**Scientist:** The target is Archease from Thermodesulfobacteriota: MNRELYRYNFDSKVPIRDIEESLLLAVLAAESLHGRSLVRLDASFCLDSHKRSCVVDAATEVGRAIARIFTGFLTREFGEEAFQVERVGDGPVIGPELKATGAA

The starting minibinder is: DDDDDDEEERDRRLDRLLRKAAWLLEYLFPISIEEADSDDELAKAADAFRHFYRKAAELIEGPPSPEAYLEFRRAYRRAQRKLDRRERQ

Computed backbone of the complex, before any changes:
């Protein structure tokens, strides 16, 4: 299976703190379901508060669980129209503040 | 904004965390418990459920609102009762 990076872009009405908390709980739930070792090996994600974007590696079982739970929180609290999700294959990964290639 | 605003923001953060955790305890973990088809799978679901509850509780670094805390505790108790029923079967 190809690596799949899911990039989220958040509407300005979604508080960054809610996004951080949702991601934290999604990772914690994935850790509980799959074990800490697998999460530490396979989980890859990055939240950029300034660009209001988040990248989650959804190619692994752990990453897909994180993305599903995270999307579930966002949808439940803010609705599907409060964010956009796009798949970024082998393209640039949005890292901390130094991998900003979102202008496409 | 004063010191009370900082405590209110912390309290709102704790409430959001507890609400999210309660939602997972209510809907995610009970599904794993119900869908377990063997003693081994049930034990793994139980471990996952208990691990999540303890780790989520460790995120509480201050007093949450009573309402959010009760919701979190109710979700835990419901899931625990479901697990207890499955373990007796």
């Amino acid at each position: 299976m190809n690596r799949e990076l899911y990039r989220y872009n958040f509407d300005s009405k979604v508080p960054i703190r809610d996004i951080e908390e949702s991601l934290l709980l999604a990772v914690l739930a994935a850790e509980s379901l799959h074990g800490r070792s697998l999460v530490r090996l396979d989980a890859s994600f990055c939240l950029d508060s300034h660009k209001r974007s988040c990248v989650v590696d959804a190619a692994t079982e752990v990453g897909r669980a994180i993305a599903r739970i995270f999307t579930g929180f966002l949808t439940r609290e803010f609705g599907e129209e409060a964010f956009q999700v796009e798949r970024v294959g082998d393209g640039p990964v949005i890292g901390p503040e130094l991998k900003a290639t979102g202008a496409a | 904004d004063d010191d009370d605003d900082d405590e209110e923001e912390r309290d709102r953060r704790l409430d959001r965390l507890l609400r999210k955790a309660a939602w997972l305890l209510e809907y995610l973990f009970p599904i794993s418990i119900e869908e377990a088809d063997s003693d081994d799978e049930l034990a793994k679901a139980a471990d996952a459920f208990r691990h999540f509850y303890r780790k989520a509780a460790e995120l509480i670094e201050g007093p949450p609102s009573p309402e959010a805390y009760l919701e979190f505790r109710r979700a835990y108790r419901r899931a625990q009762r479901k697990l207890d029923r499955r373990e007796r079967q």

All structures and outcomes here are predictions, not measurements, and real binding may differ.

What does R19H/L28H/A56W/L59M do in the binder?

**Colleague:** It is predicted to destabilize the complex greatly, leaving no reliable binding pose. In the parent sequence, binder L28 rests on target I69 and binder L59 on target L24, while binder R19 and A56 make little contact. A polar histidine at 28 or a bulky tryptophan at 56 may fit poorly, but neither is tested alone.

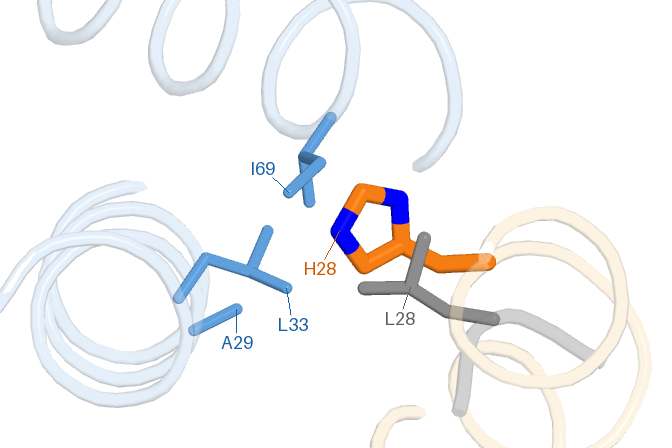
Binder L28H near target A29, L33 and I69, with the old side chain gray, the new one orange and target residues blue. Dashes in these pictures mark polar contacts in a single prediction; only those that persist from model to model count as bonds in the text.

**Scientist:** What about L24V?

**Colleague:** Strong destabilization is predicted. Valine keeps leucine's contact with target F73 and adds target A29, but the salt bridges from binder R16 to target E21 and binder K20 to target E77 disappear. The shorter, beta-branched side chain may seat the first helix differently.

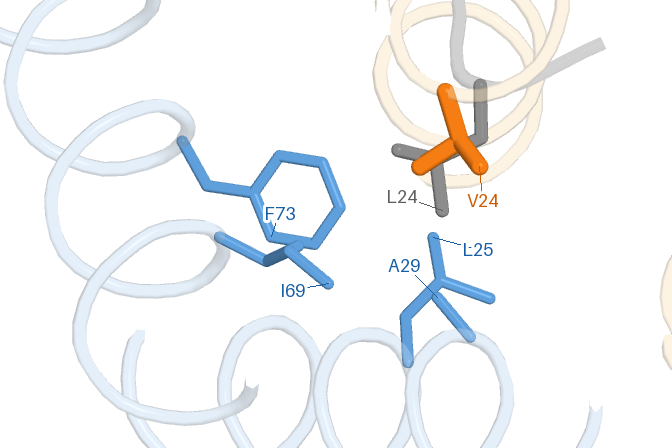
Binder L24V with target L25, A29, I69 and F73.

**Scientist:** And R13N/L17N/K20R/L28T?

**Colleague:** This design is predicted to destabilize the complex severely and cannot be placed with confidence. Binder R13 and K20 originally pair with target E21 and E77, while binder L17 and L28 cover target L25 and I69. Smaller polar residues probably sacrifice much of that pairing and packing.

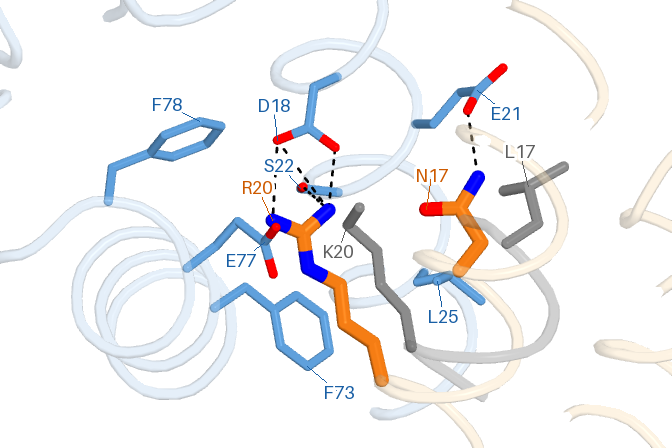
Binder K20R/L17N with target D18, E21, S22, L25, F73, E77 and F78.

**Scientist:** How does L17M/Y27F/F29H/F52Y fare?

**Colleague:** The predicted complex is far less stable, and its arrangement is uncertain. Binder F29 and F52 normally meet the target helix around A29 and S32. More polar rings may suit that patch poorly, though the four mutations cannot be separated.

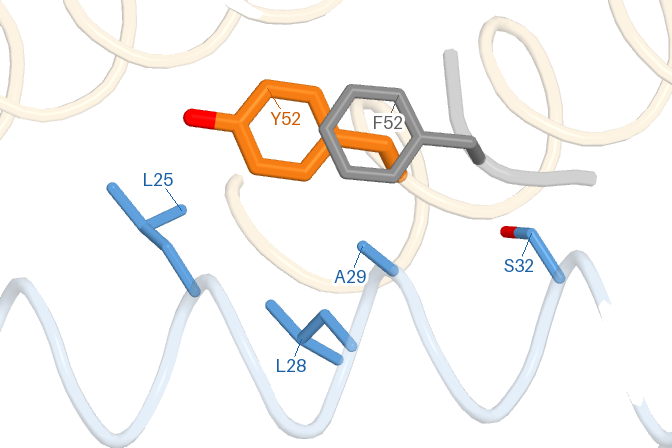
Binder F52Y with target L25, L28, A29 and S32.

**Scientist:** What happens with R16A?

**Colleague:** Predicted stability is essentially unchanged, so the parent sequence stays. Binder R16 gives up salt bridges to target D18 and E21, and alanine only grazes target E77. Binder R12 picks up target D18, which may compensate.

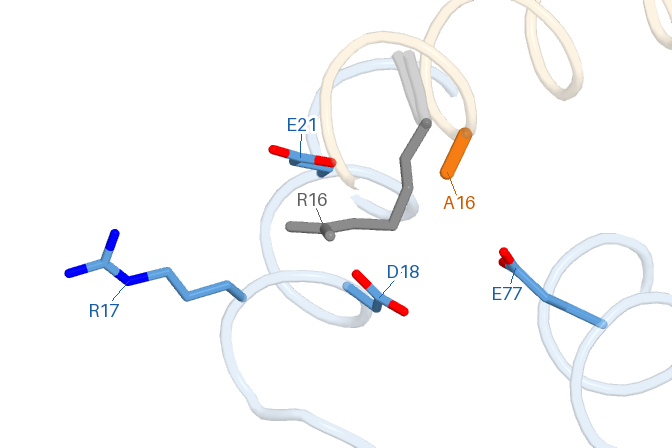
Binder R16A with target R17, D18, E21 and E77.

**Scientist:** And S32A in the binder?

**Colleague:** It is predicted to stabilize the complex and joins the parent sequence. The contacts don't explain why: serine only brushes target L33, alanine has no consistent partner, and binder K20 loses its salt bridge to target E77.

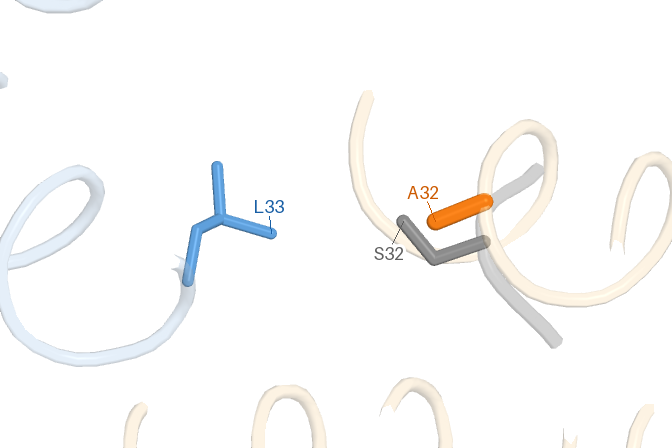
Binder S32A with target L33.

**Scientist:** On that background, what does D5S/E9Q/F29I/K44L do?

**Colleague:** It is expected to destabilize the complex sharply, with no dependable pose. Of these binder residues, only F29 makes substantial contact, against target A29, S32 and L33. Losing its ring is a plausible cause.

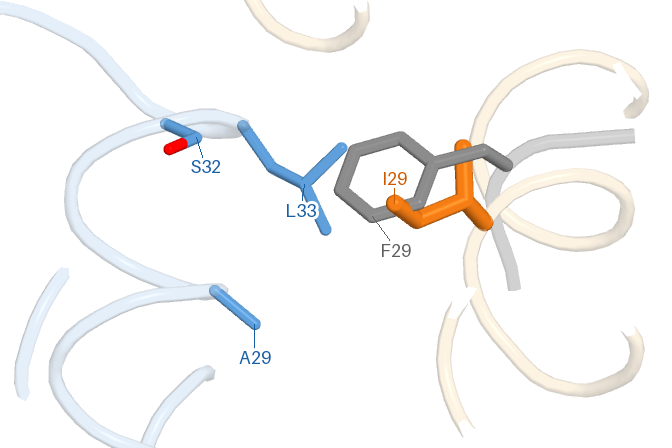
Binder F29I with target A29, S32 and L33.

**Scientist:** What about L17M/I31E/H51Y/A56S?

**Colleague:** Together they are predicted to stabilize the complex, and all four carry forward. Binder M17 keeps leucine's contacts with target E21 and L25 and also reaches target L24. Binder Y51 lies against target E31 and S32, hydrogen bonding to E31 where histidine bonded to S32. Binder positions 31 and 56 make little or no contact either way. Longer reach at 17 and 51 may help, but no single mutation can take the credit.

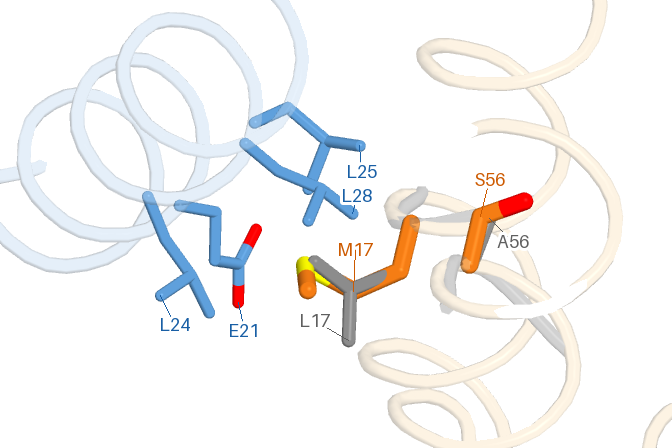
Binder L17M/A56S with target E21, L24, L25 and L28.

**Scientist:** How does K20L/L24V/A48Q/Y51L compare with this parent sequence?

**Colleague:** A large loss of stability is predicted. Binder K20 now forms a salt bridge with target D18 and a hydrogen bond with target S22, and leucine can make neither. Binder L51 loses steady contact, Q48 loses target L33, and V24 trades target I69 for A29. L24V is already unfavorable alone in the starting design.

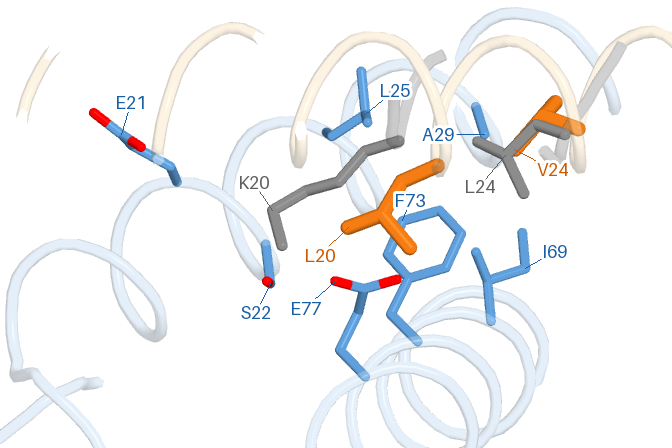
Binder K20L/L24V with target E21, S22, L25, A29, I69, F73 and E77.

**Scientist:** And M17F?

**Colleague:** It is predicted to destabilize the complex greatly. Phenylalanine still meets target E21 and L25 but misses target L24, and binder E9 and R16 lose their salt bridges to target R17 and E21. A rigid ring may fit less readily here than leucine or methionine.

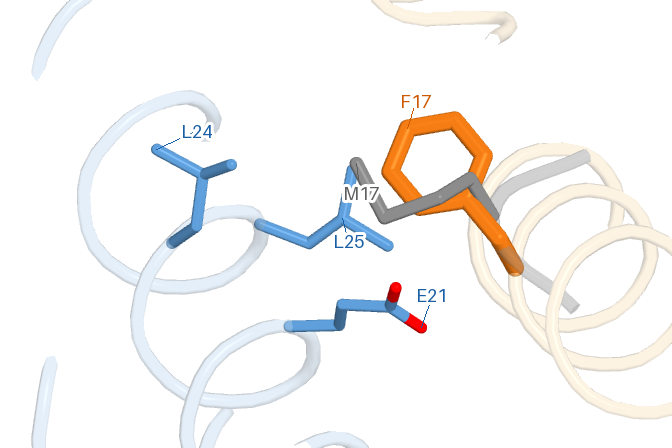
Binder M17F with target E21, L24 and L25.

**Scientist:** What comes of R16K/W23Y/F29L/L59F?

**Colleague:** The modelled complex is strongly destabilized, with no trustworthy placement of the binder. Position 16 tolerates alanine in the starting design, so suspicion falls more on shrinking binder W23, which covers target G72, F73 and R76, and on removing the ring of binder F29.

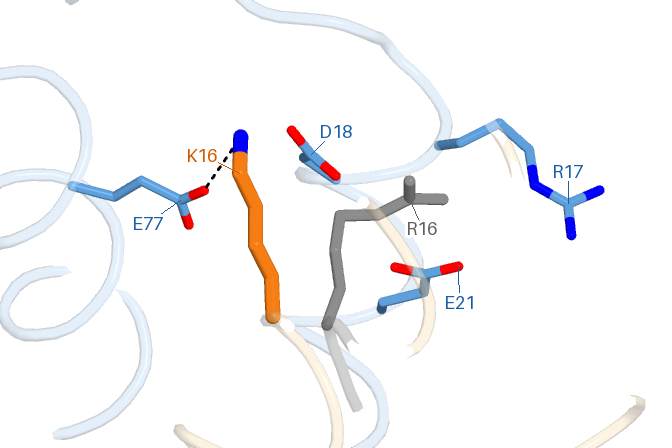
Binder R16K with target R17, D18, E21 and E77.

**Scientist:** What does W23K do alone?

**Colleague:** It is predicted to make the complex much less stable. Lysine retains target F73 but loses G72 and R76, and binder L24 slips off target I69. A narrow, charged chain probably cannot replace the broad indole, especially near the positive target R76.

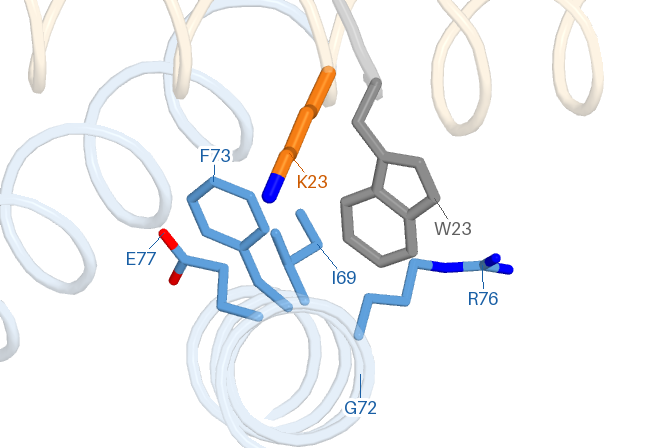
Binder W23K with target I69, G72, F73, R76 and E77.

**Scientist:** And L24A/L28N/F29M/Y51E?

**Colleague:** Severe destabilization is expected. Binder A24 no longer reaches target I69, although binder N28 still does. Binder M29 loses target S32, and binder E51 lacks the hydrogen bond to target E31. Thinner hydrophobic packing and an acid near that glutamate could both contribute.

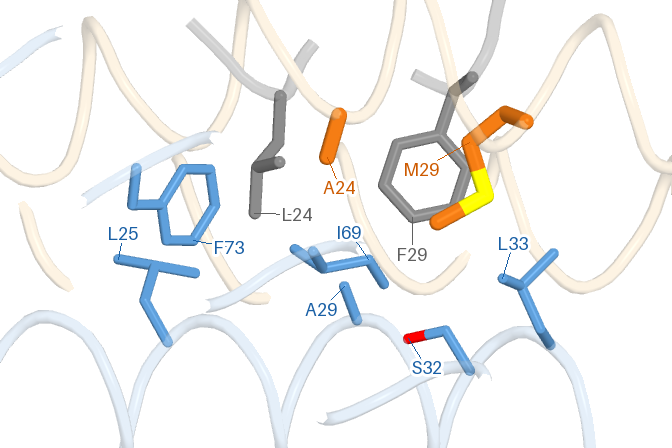
Binder F29M/L24A with target L25, A29, S32, L33, I69 and F73.

**Scientist:** How about E9I/K20S/L28D/L59I?

**Colleague:** These mutations are predicted to destabilize the complex heavily. Binder I9 loses the salt bridge to target R17, binder S20 keeps only target F73, and binder D28 leaves target I69. Binder position 59 stays marginal. The cost is probably shared between lost charge pairs and lost packing.

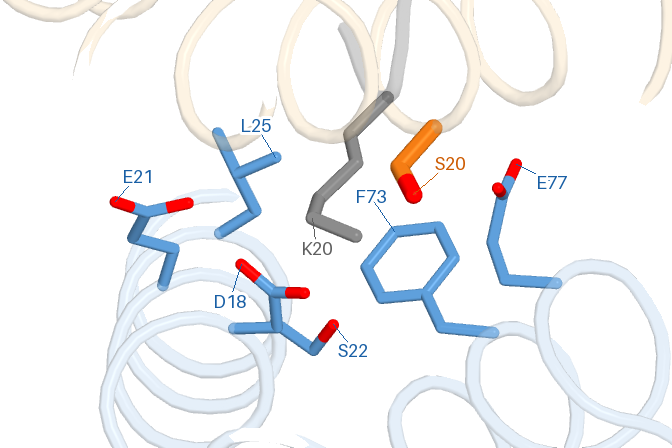
Binder K20S with target D18, E21, S22, L25, F73 and E77.

**Scientist:** What is the effect of L24I?

**Colleague:** Predicted stability falls steeply. Isoleucine keeps target F73 but shifts from target I69 to L25 and A29, while binder F52 loses target L25. Valine also fares badly, suggesting that beta branching suits this site poorly even when size is preserved.

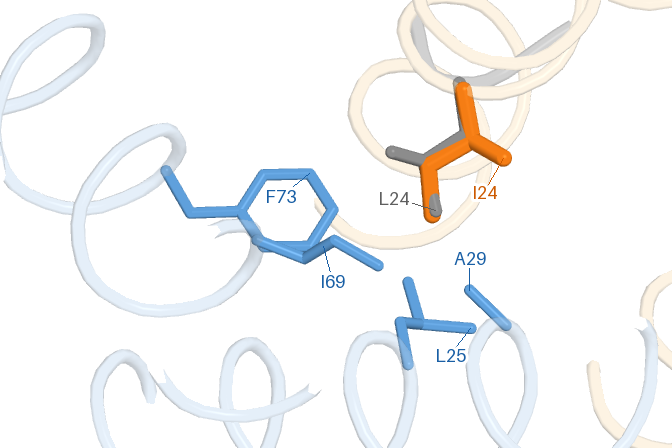
Binder L24I with target L25, A29, I69 and F73.

**Scientist:** And K20D?

**Colleague:** The charge reversal is predicted to destabilize the complex greatly. Aspartate gains a salt bridge to target R76, but gives up lysine's bonds to target D18 and S22 and sits close to target E77, which likely repels it.

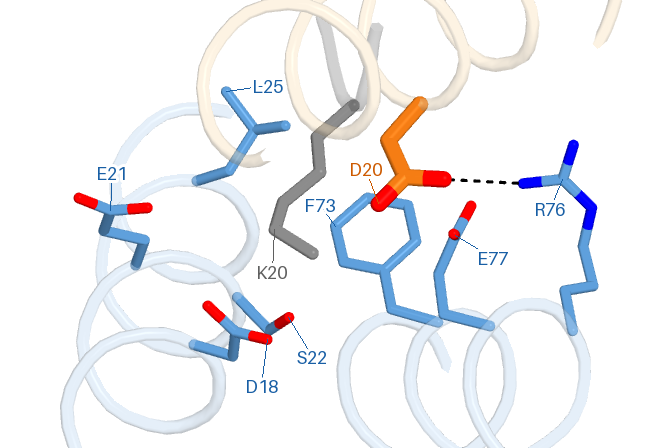
Binder K20D with target D18, E21, S22, L25, F73, R76 and E77.

**Scientist:** What about K20F?

**Colleague:** It too is expected to destabilize the complex strongly. The ring lies against target L25, I69 and F73, but cannot supply lysine's polar bonds, and binder E9 loses its salt bridge to target R17. Extra hydrophobic contact apparently does not make up the difference.

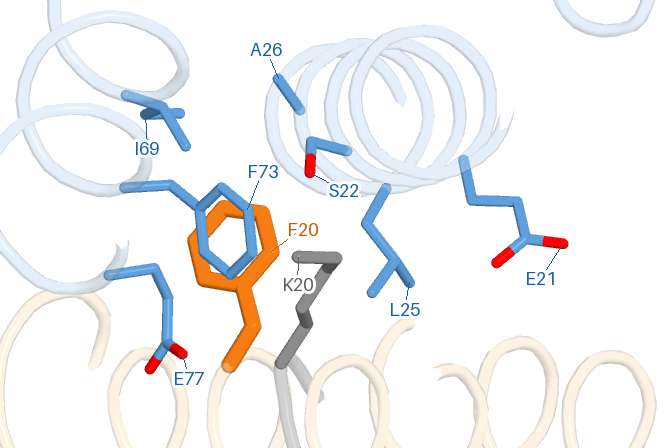
Binder K20F with target E21, S22, L25, A26, I69, F73 and E77.

**Scientist:** Which design is best overall?

**Colleague:** The one carrying L17M/I31E/S32A/H51Y/A56S. It is predicted to form a far more stable complex than the starting design, with a confidently modelled interface. Its sequence is: DDDDDDEEERDRRLDRMLRKAAWLLEYLFPEAIEEADSDDELAKAADAFRYFYRKSAELIEGPPSPEAYLEFRRAYRRAQRKLDRRERQ

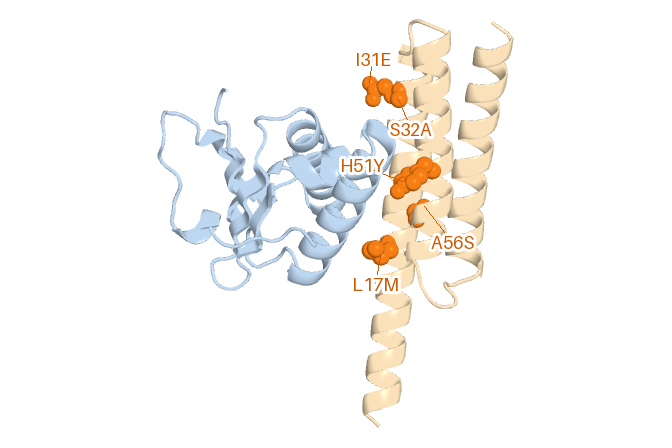
The final complex, with the target pale blue, the binder pale orange and side chains that differ from the start as orange spheres.

**Scientist:** What does this target want from a binder?

**Colleague:** The predictions favor two helices covering a hydrophobic surface, with polar partners at its edges. On the binder's first helix, single mutations give the clearest evidence: a broad tryptophan at 23 over target G72, F73 and R76, leucine at 24 against target I69 and F73, and lysine at 20, which combines packing with bonds to target D18 and S22. Position 17 prefers a flexible aliphatic chain near target L24 and L25.

Less direct evidence supports binder L28 on target I69, binder F29 and F52 around target A29 and S32, and binder Y51 hydrogen bonding to target E31. Binder E9 and R13 complement the charges of target R17 and E21. Alanine is favored at binder 32 for unclear reasons, and binder R16 appears replaceable.

The predictions disfavor beta branching at binder 24, phenylalanine at 17, lysine at 23, and acidic or hydrophobic residues at 20. Polar residues at 28 and replacements for F29 also look risky, though they appear only alongside other mutations.